# Fitting a nanobody to a charged winged-helix surface

The site on this target, an ArnR1-like winged helix-turn-helix domain-containing protein from a Candidatus Bathyarchaeota archaeon, posed a problem of mixed chemistry. Lysines and arginines lay near a glutamate, a tyrosine, a methionine and isoleucines. A binder had to accommodate charges that are costly to take out of water while covering nonpolar groups close by.

Target sequence: MTRRTRAEVILNILTLASNGVTKTRLMYHCNMNYMHFNRYLKELLEAELIQELKTNSAEGIIRKYKTTEKGMQLVEILRKAKEYINI

Starting nanobody: QVQLQESGGGLEQPGGSLRLSCATSGVISSIIEIGWYRQAPGKQRELVATFDIDGNTDYADFVEGRFTISRDNAKNTVYLQMNGLRPEDTAVYYCHADLDDARRDIDLEYWGQGTQVTVSS

Modelled complex:
């Protein structure tokens, strides 16, 4: 089903990443393929709504994504808007 | 762990062609996305092309159909065929891989050391 709005997708991503999450877990919970998810992720990173957290390890670079303070403000705005209209 | 080794860079004239290779080794079955990034002096590293586990490809807009990513699974090698080269394509090209380590709920990324592509002006 592809009837979700862009705002719903963004709200889900930012909510799921509020405490830090892997890209793989985000994609799984958002039910998206890599190409579609990477497009959203790029836009959210460029808008500084989400940030990468990188840690060097002996096994490689560990990468997670966490919603920024700006991103959490957008989450609250979208949740409030949802009380008034369907988004 | 995964290791990435690039080769095939060099000096070309505008309109020329190069084929970059990225040999992969190690636990390559965990790779969920592999591709190419580039970095010109004084610029940030930018995506060029990717190949995901489902076989989908994605290209940056500046590629404009000039580059093709492909894979030879028998050789564990990913290629970037670069045609119609322009001076603005001059950069170090890096192979990049994303891996899913589901056992520890972490994602890992690996970078090659890079291969220089220079297109004369």
């Amino acid at each position: 089903m592809t009837r979700r709005t862009r705002a719903e997708v963004i709200l889900n991503i930012l909510t799921l990443a509020s405490n830090g999450v892997t890209k793989t877990r985000l994609m799984y919970h958002c039910n998206m393929n890599y190409m579609h998810f990477n497009r959203y992720l790029k836009e959210l990173l460029e808008a500084e709504l989400i940030q990468e957290l990188k840690t060097n390890s002996a096994e490689g670079i560990i990468r997670k994504y966490k919603t920024t303070e700006k991103g959490m403000q957008l989450v609250e705005i979208l949740r409030k808007a949802k009380e008034y209209i369907n988004i | 762990q995964v290791q990435l080794q690039e080769s095939g860079g060099g000096l070309e004239q505008p309109g020329g062609s190069l084929r970059l290779s990225c040999a992969t080794s190690g636990v390559i079955s965990s790779i969920i996305e592999i591709g190419w990034y580039r970095q010109a002096p004084g610029k940030q590293r930018e995506l060029v092309a990717t190949f995901d586990i489902d076989g989908n490809t994605d290209y940056a807009d500046f590629v404009e159909g000039r580059f093709t990513i492909s894979r030879d699974n028998a050789k564990n090698t990913v290629y970037l065929q670069m045609n119609g080269l322009r001076p603005e394509d001059t950069a170090v090209y890096y192979c990049h891989a994303d891996l899913d380590d589901a056992r520890r709920d972490i994602d890992l990324e690996y970078w090659g050391q890079g291969t220089q592509v220079t297109v004369s002006s």

All structures and outcomes here came from computation, so better and poorer refer to predicted interfaces, with no affinity measured. Residues are numbered sequentially along each chain, without an antibody numbering scheme. Mutations always belong to the binder, and each trial was built on and compared with the best design so far, called the template.

## CDR3 along the target's strands and first contact helix

Trial 1 put D98T+D107E+E109Y in the binder: likely a poorer binder than the template. Binder D98 had formed salt bridges with target K23 and R63, and binder E109 with target K54 and R63. Binder D107 had hydrogen-bonded to target T24 and the backbone of K23, T24 and R63. The variant could not be placed reliably, so its contacts were unknown. Removing two carboxylates from a basic surface was a plausible cause, but no mutation was isolated.

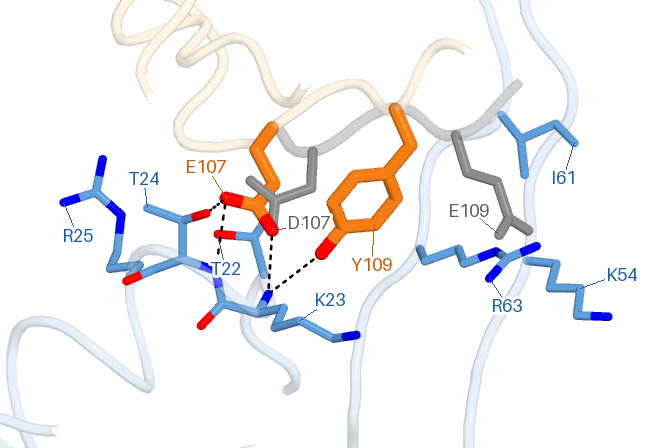
D107E and E109Y near target K23, T24, K54 and R63, with old side chains gray, new ones orange and target residues blue. In every panel, a dashed line is a polar contact in that particular model; the text goes by what most predictions agree on, which may be fewer bonds.

I'd call trial 2, I106W, neutral for predicted binding. The CDR3 isoleucine had only grazed target T22, whereas tryptophan lay against target E59 and I62. Meanwhile, binder E33 in CDR1 gave up target K23 and N38 for Y34. The added ring contact may have been offset by that exchange, and I106 stayed.

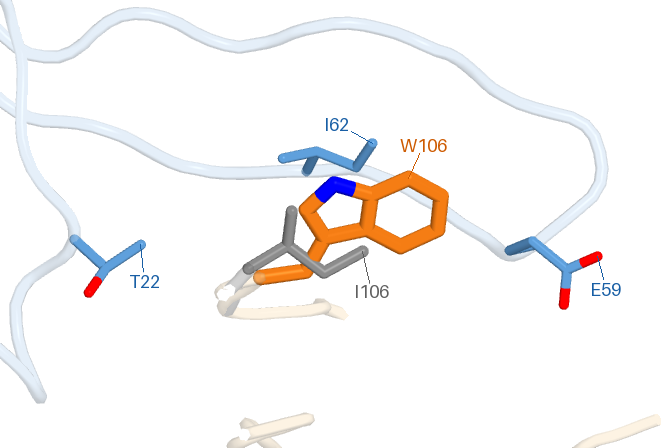
I106W beside target T22, E59 and I62.

In trial 3, D105N brought no departure from the template in predicted affinity. The amide lost the aspartate's salt bridge to target R25 and only brushed R25 and T22, while binder D58 gained contact with target M35. This ion pair seemed dispensable, perhaps because water competed well for both charges. The template kept D105.

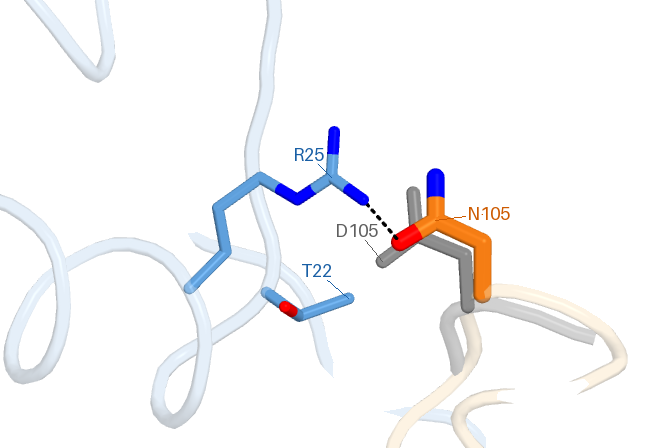
D105N beside target T22 and R25.

Trial 4 introduced D100H, likely a better binder than the template. Both side chains rested against target T24, so the local contacts did not explain the gain. Elsewhere, binder D54 gained a hydrogen bond to the backbone of target Y34, and binder E33 shifted from target K23 and N38 to Y34. Histidine may have been easier to bury than a carboxylate, and it entered the template.

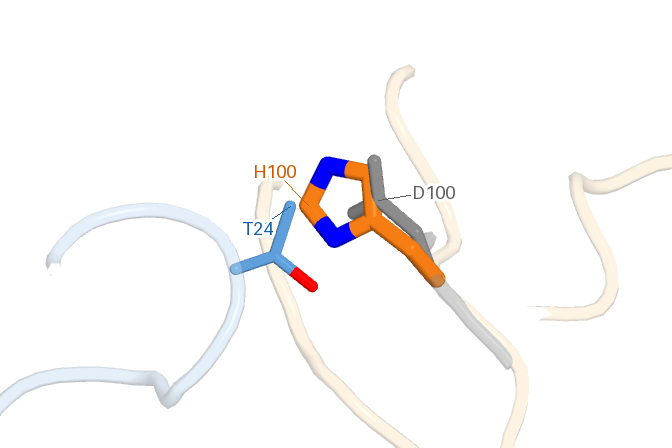
D100H beside target T24.

## CDR2 at the Y34 helix and CDR3 at the wing

I'd call D52F, in trial 5, neutral for modelled binding. The CDR2 aspartate had leaned on target Y34, and phenylalanine reached both Y34 and M35. Binder I53 also met Y34, and binder E33 regained target K23 and N38 while losing its hydrogen bond to Y34. A ring was a reasonable match for this nonpolar patch, but brought no clear benefit alone and was not adopted.

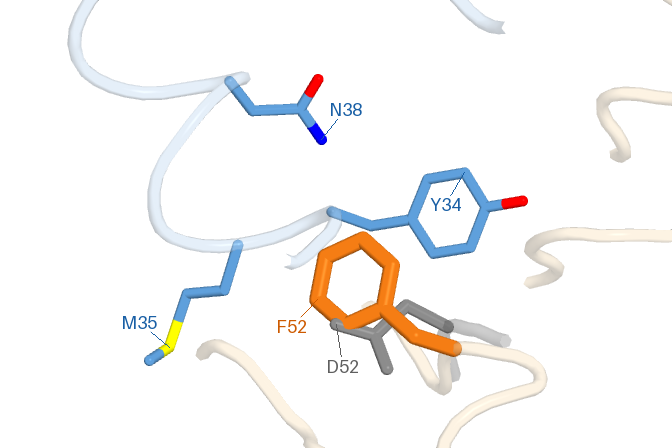
D52F beside target Y34, M35 and N38.

Trial 6, L108F, improved predicted affinity over the template. This CDR3 position faced the target's wing, the strands and turn around E59. Leucine had touched target G60 and I62, while phenylalanine covered E59 as well, and binder D105 gained a hydrogen bond to target T22. A flat ring probably suited the backbone that glycine leaves exposed. F108 was carried forward.

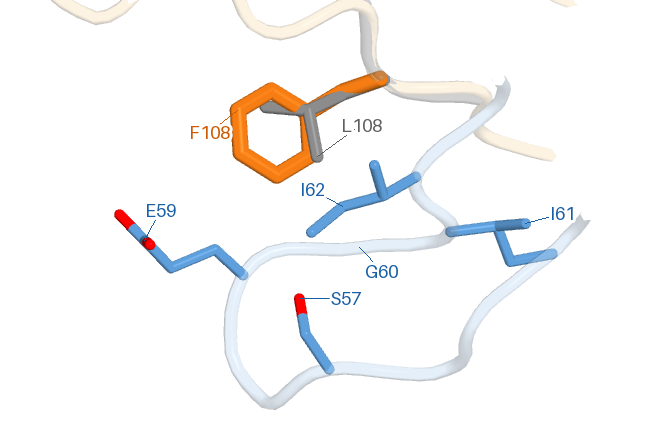
L108F beside target E59, G60 and I62.

Trial 7 combined S29Y+D52F+I53K: likely a better binder than the template. In CDR1, serine had lacked a steady partner, but tyrosine hydrogen-bonded to target E59. Binder F52 again covered target Y34 and M35, and binder K53 lay against Y34, which isoleucine had only skimmed. Lysine's long hydrocarbon stem can line a ring while its charge stays in water. Binder E33 also recovered target K23 and N38. Since D52F alone had been neutral on an earlier template, its companions or the combination probably mattered. All three were kept.

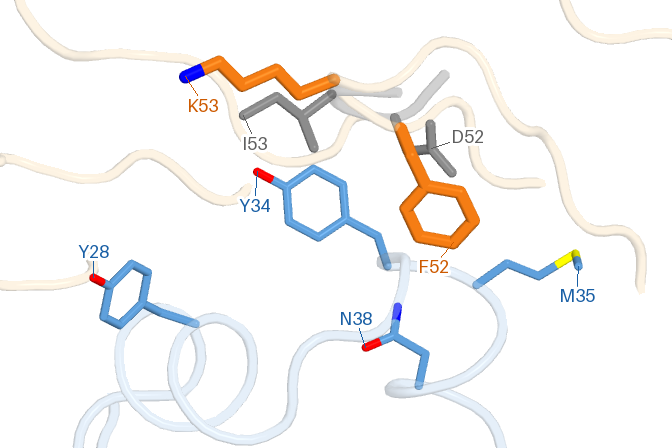
D52F and I53K beside target Y34, M35 and N38.

I'd call trial 8, F108I, a loser for predicted binding. Isoleucine retained contact with target G60 but lost E59 and I62. Binder Y110 also slipped off G60, and binder D105 lost its hydrogen bond to target T22. Hydrophobicity alone seemed insufficient here, since a shorter side chain branched near the backbone covered less than the ring. F108 stayed.

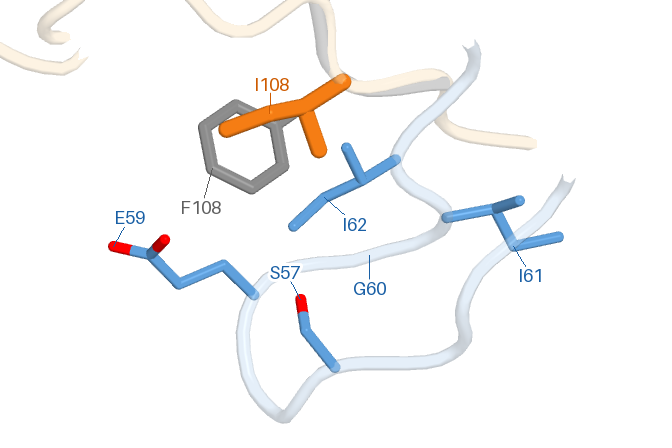
F108I beside target E59, G60 and I62.

## The loops across the basic patch and its flanks

In trial 9, E33D+F52W+E109P caused a large decline in predicted affinity. Binder E33 had reached target K23 and N38, binder F52 had covered target Y34 and M35, and binder E109 had joined its salt bridges with a backbone hydrogen bond to target I61. No dependable binding geometry emerged for the variant. Aspartate has less reach, tryptophan needs more room, and proline has neither a charge nor a backbone NH. Any could have contributed, and none was kept.

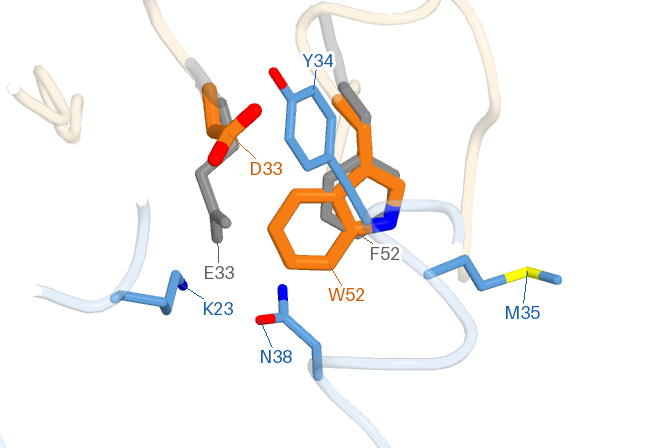
F52W and E33D near target K23, Y34, M35 and N38, with the variant laid onto the earlier design's pose.

Trial 10 restored starting residues with F52D+H100D+F108L: likely a far poorer binder than the template. Binder D52 lost target M35 and scarcely met Y34, which binder K53 and D54 also left. Binder H100 had by then been hydrogen-bonding to target T24, but aspartate only brushed it. Binder L108 still touched target E59, G60 and I62, so the visible losses lay mainly on the helices. That did not apportion blame, and the template stood.

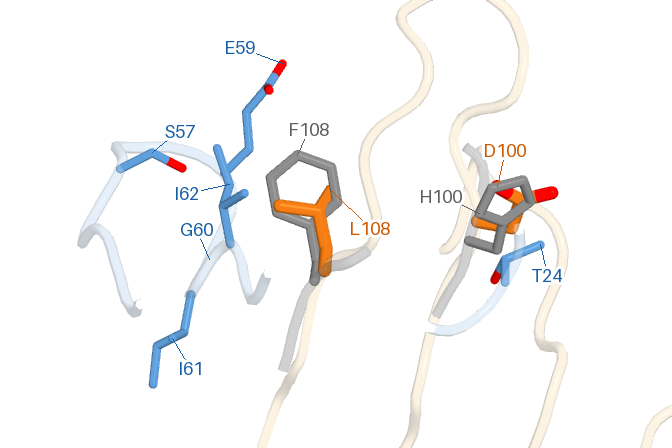
F108L and H100D near target T24, E59, G60 and I62.

I'd call R103P, in trial 11, neutral for computed binding. Neither residue at this CDR3 position held a steady contact with the target, and the other contacts were unchanged. The loop apparently tolerated a lost charge and a stiffer backbone here. The template retained R103.

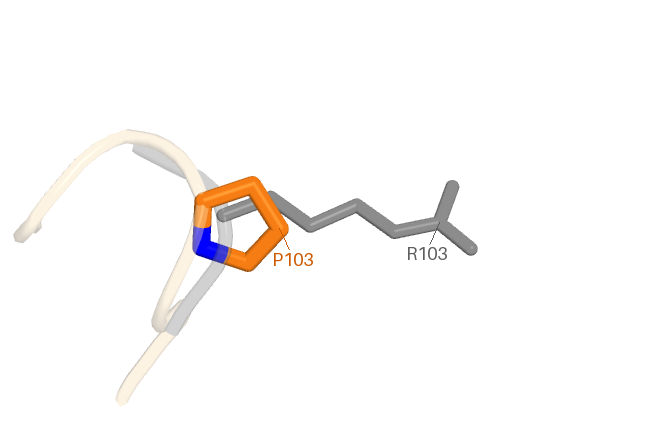
R103P, with no target residue close enough to be drawn.

Trial 12, E33Y+N56S+E109P, fell far below the template in predicted affinity. Binder Y33 touched target K23 but lost the salt bridge to it and the hydrogen bond to N38. Binder P109 lost the bridges to target K54 and R63 and the backbone bond to I61, and even binder D98 lost target K23. In CDR2, serine improved on asparagine's glancing contact with target N33 and hydrogen-bonded to the M35 backbone. The disrupted charge network probably outweighed this, and the set was dropped.

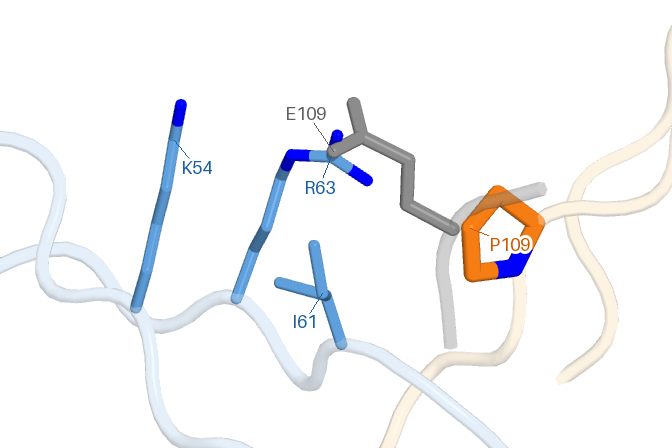
E109P beside target K54, I61 and R63.

Trial 13 introduced Y29S+F108L+E109I: likely a poorer binder than the template. Binder S29 lost the hydrogen bond to target E59, and binder L108 also withdrew from E59. Binder I109 gave up the salt bridges to target K54 and R63 but preserved the backbone bond to I61, while binder D107 picked up a bridge to R63. Intact backbone pairing might explain why the decline was milder than with P109, although the accompanying mutations differed. None was adopted.

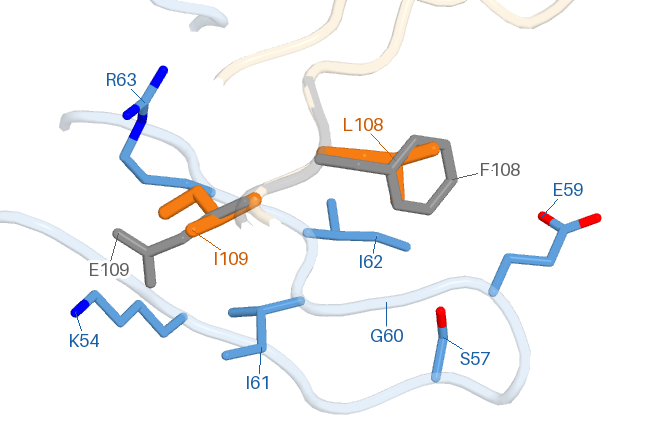
F108L and E109I near target K54, E59, I61, I62 and R63.

I'd call trial 14, F52D+K53S+F108L, a heavy loser for predicted binding. Binder D52 kept target Y34 but lost M35, binder S53 had no steady partner, and binder L108 lost target E59. The binder's Y29–E59 hydrogen bond to the target vanished too, as did the links from binder E33 to target K23 and N38. Shrinking side chains on both flanks may have loosened the whole interface. The template was unchanged.

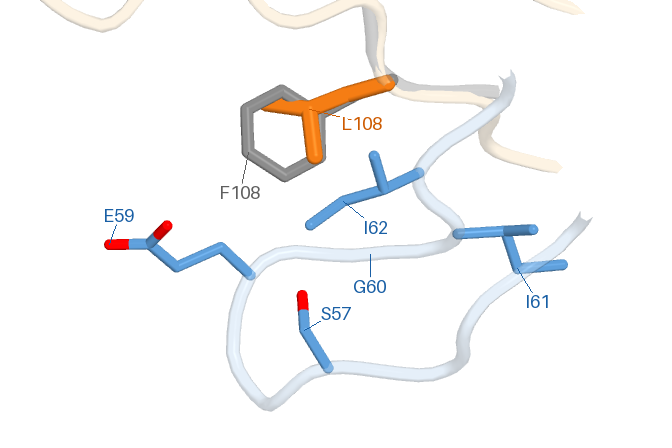
F108L beside target E59, G60 and I62.

In trial 15, I106A produced a large decline in predicted affinity. In this template the isoleucine sat against target I62, whereas alanine only grazed target T22. The hydrogen bonds from binder Y29 to target E59 and from binder D105 to target T22 also disappeared. Since tryptophan had been tolerated earlier, this position seemed to need nonpolar bulk, perhaps also to brace CDR3. I106 stayed.

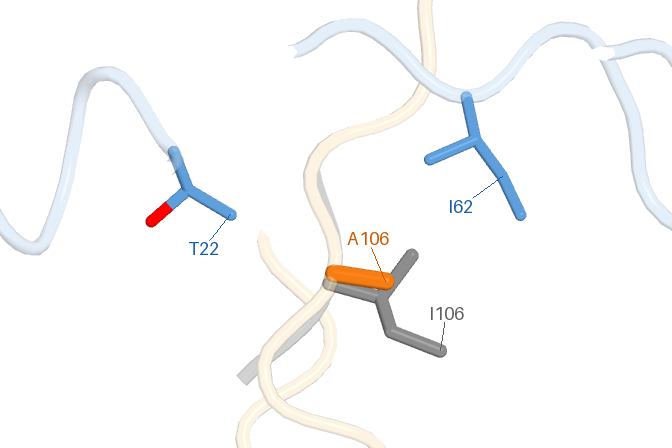
I106A beside target T22 and I62.

## The CDR2 edge and the CDR3 base and strand

Trial 16 combined I34M+N56T+L99M: likely a better binder than the template. Binder positions 34 and 99 had no steady target contact before or after, so any effect was presumably indirect. Binder T56 settled against target N33 and hydrogen-bonded to the M35 backbone, as serine had in trial 12, suggesting that a short hydroxyl side chain fitted there. Hydrogen bonds from binder E33 to target N38 and binder H100 to target T24 were lost, so contacts only partly explained the gain. All three entered the template, with none individually credited.

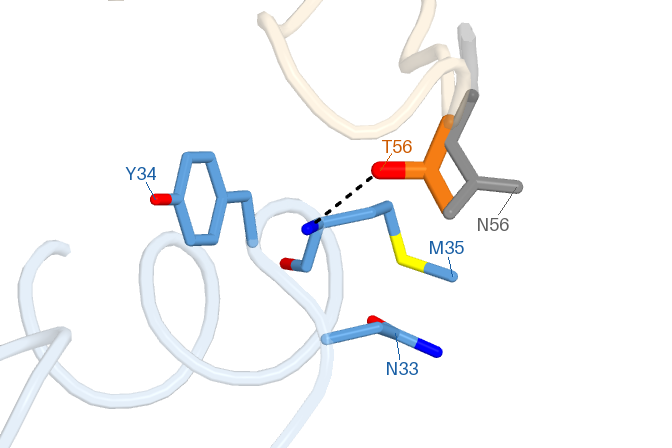
N56T beside target N33, Y34 and M35.

I'd call trial 17, D98T+D107E+F108Y, a loser for predicted binding. Binder T98 still touched target R63 but lost the salt bridges to it and to K23. Binder E107 preserved the aspartate's hydrogen bonds and added a bridge to R63, and binder Y108 kept the ring contacts while hydrogen-bonding to target E59. Losing D98 was the most visible cost, though the longer acid or added hydroxyl could have carried penalties of their own. The set was not kept.

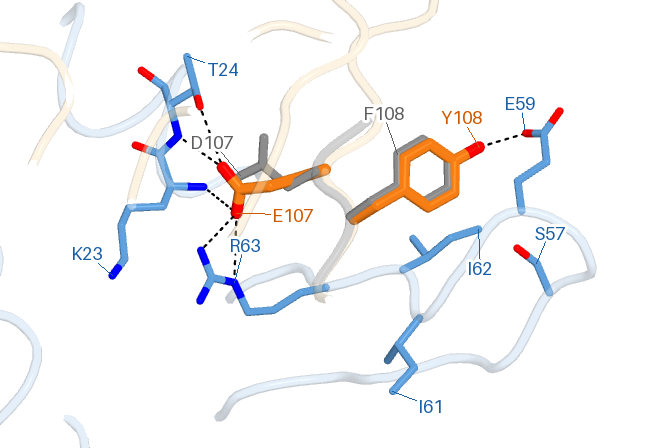
D107E and F108Y near target K23, T24, E59, I62 and R63.

## The whole interface

The best design came from trial 16 and carried S29Y+I34M+D52F+I53K+N56T+L99M+D100H+L108F. Its interface was modelled with confidence, and it was predicted to bind far better than the starting nanobody.

Final sequence: QVQLQESGGGLEQPGGSLRLSCATSGVIYSIIEMGWYRQAPGKQRELVATFFKDGTTDYADFVEGRFTISRDNAKNTVYLQMNGLRPEDTAVYYCHADMHDARRDIDFEYWGQGTQVTVSS

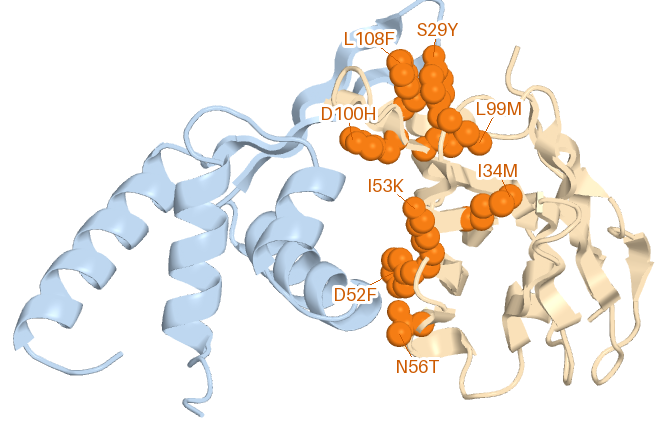
The whole final complex, with the target pale blue, the binder pale orange and side chains that differ from the start as orange spheres.

The predictions favored an acidic center with well-covered flanks. Binder E33, D98 and E109 met target K23, K54 and R63, while binder D107 and E109 paired with the target's backbone. These positions changed only in combinations, so the evidence supported the network more firmly than any one member.

The clearest single-mutation evidence favored histidine over aspartate at binder position 100 against target T24, phenylalanine at 108 over the target's wing, and nonpolar bulk at 106 beside target I62. As groups, the predictions also favored binder F52 and K53 on the target's Y34 helix, binder Y29 reaching target E59, and binder T56 at the target's M35 backbone, alongside the binder's M34 and M99. Binder positions 103 and 105 tolerated the substitutions tried.

The changes to avoid, by these predictions, were alanine at binder position 106, isoleucine at 108, and combinations that stripped the central acids, put proline at 109, or returned aspartate to 52 together with leucine to 108.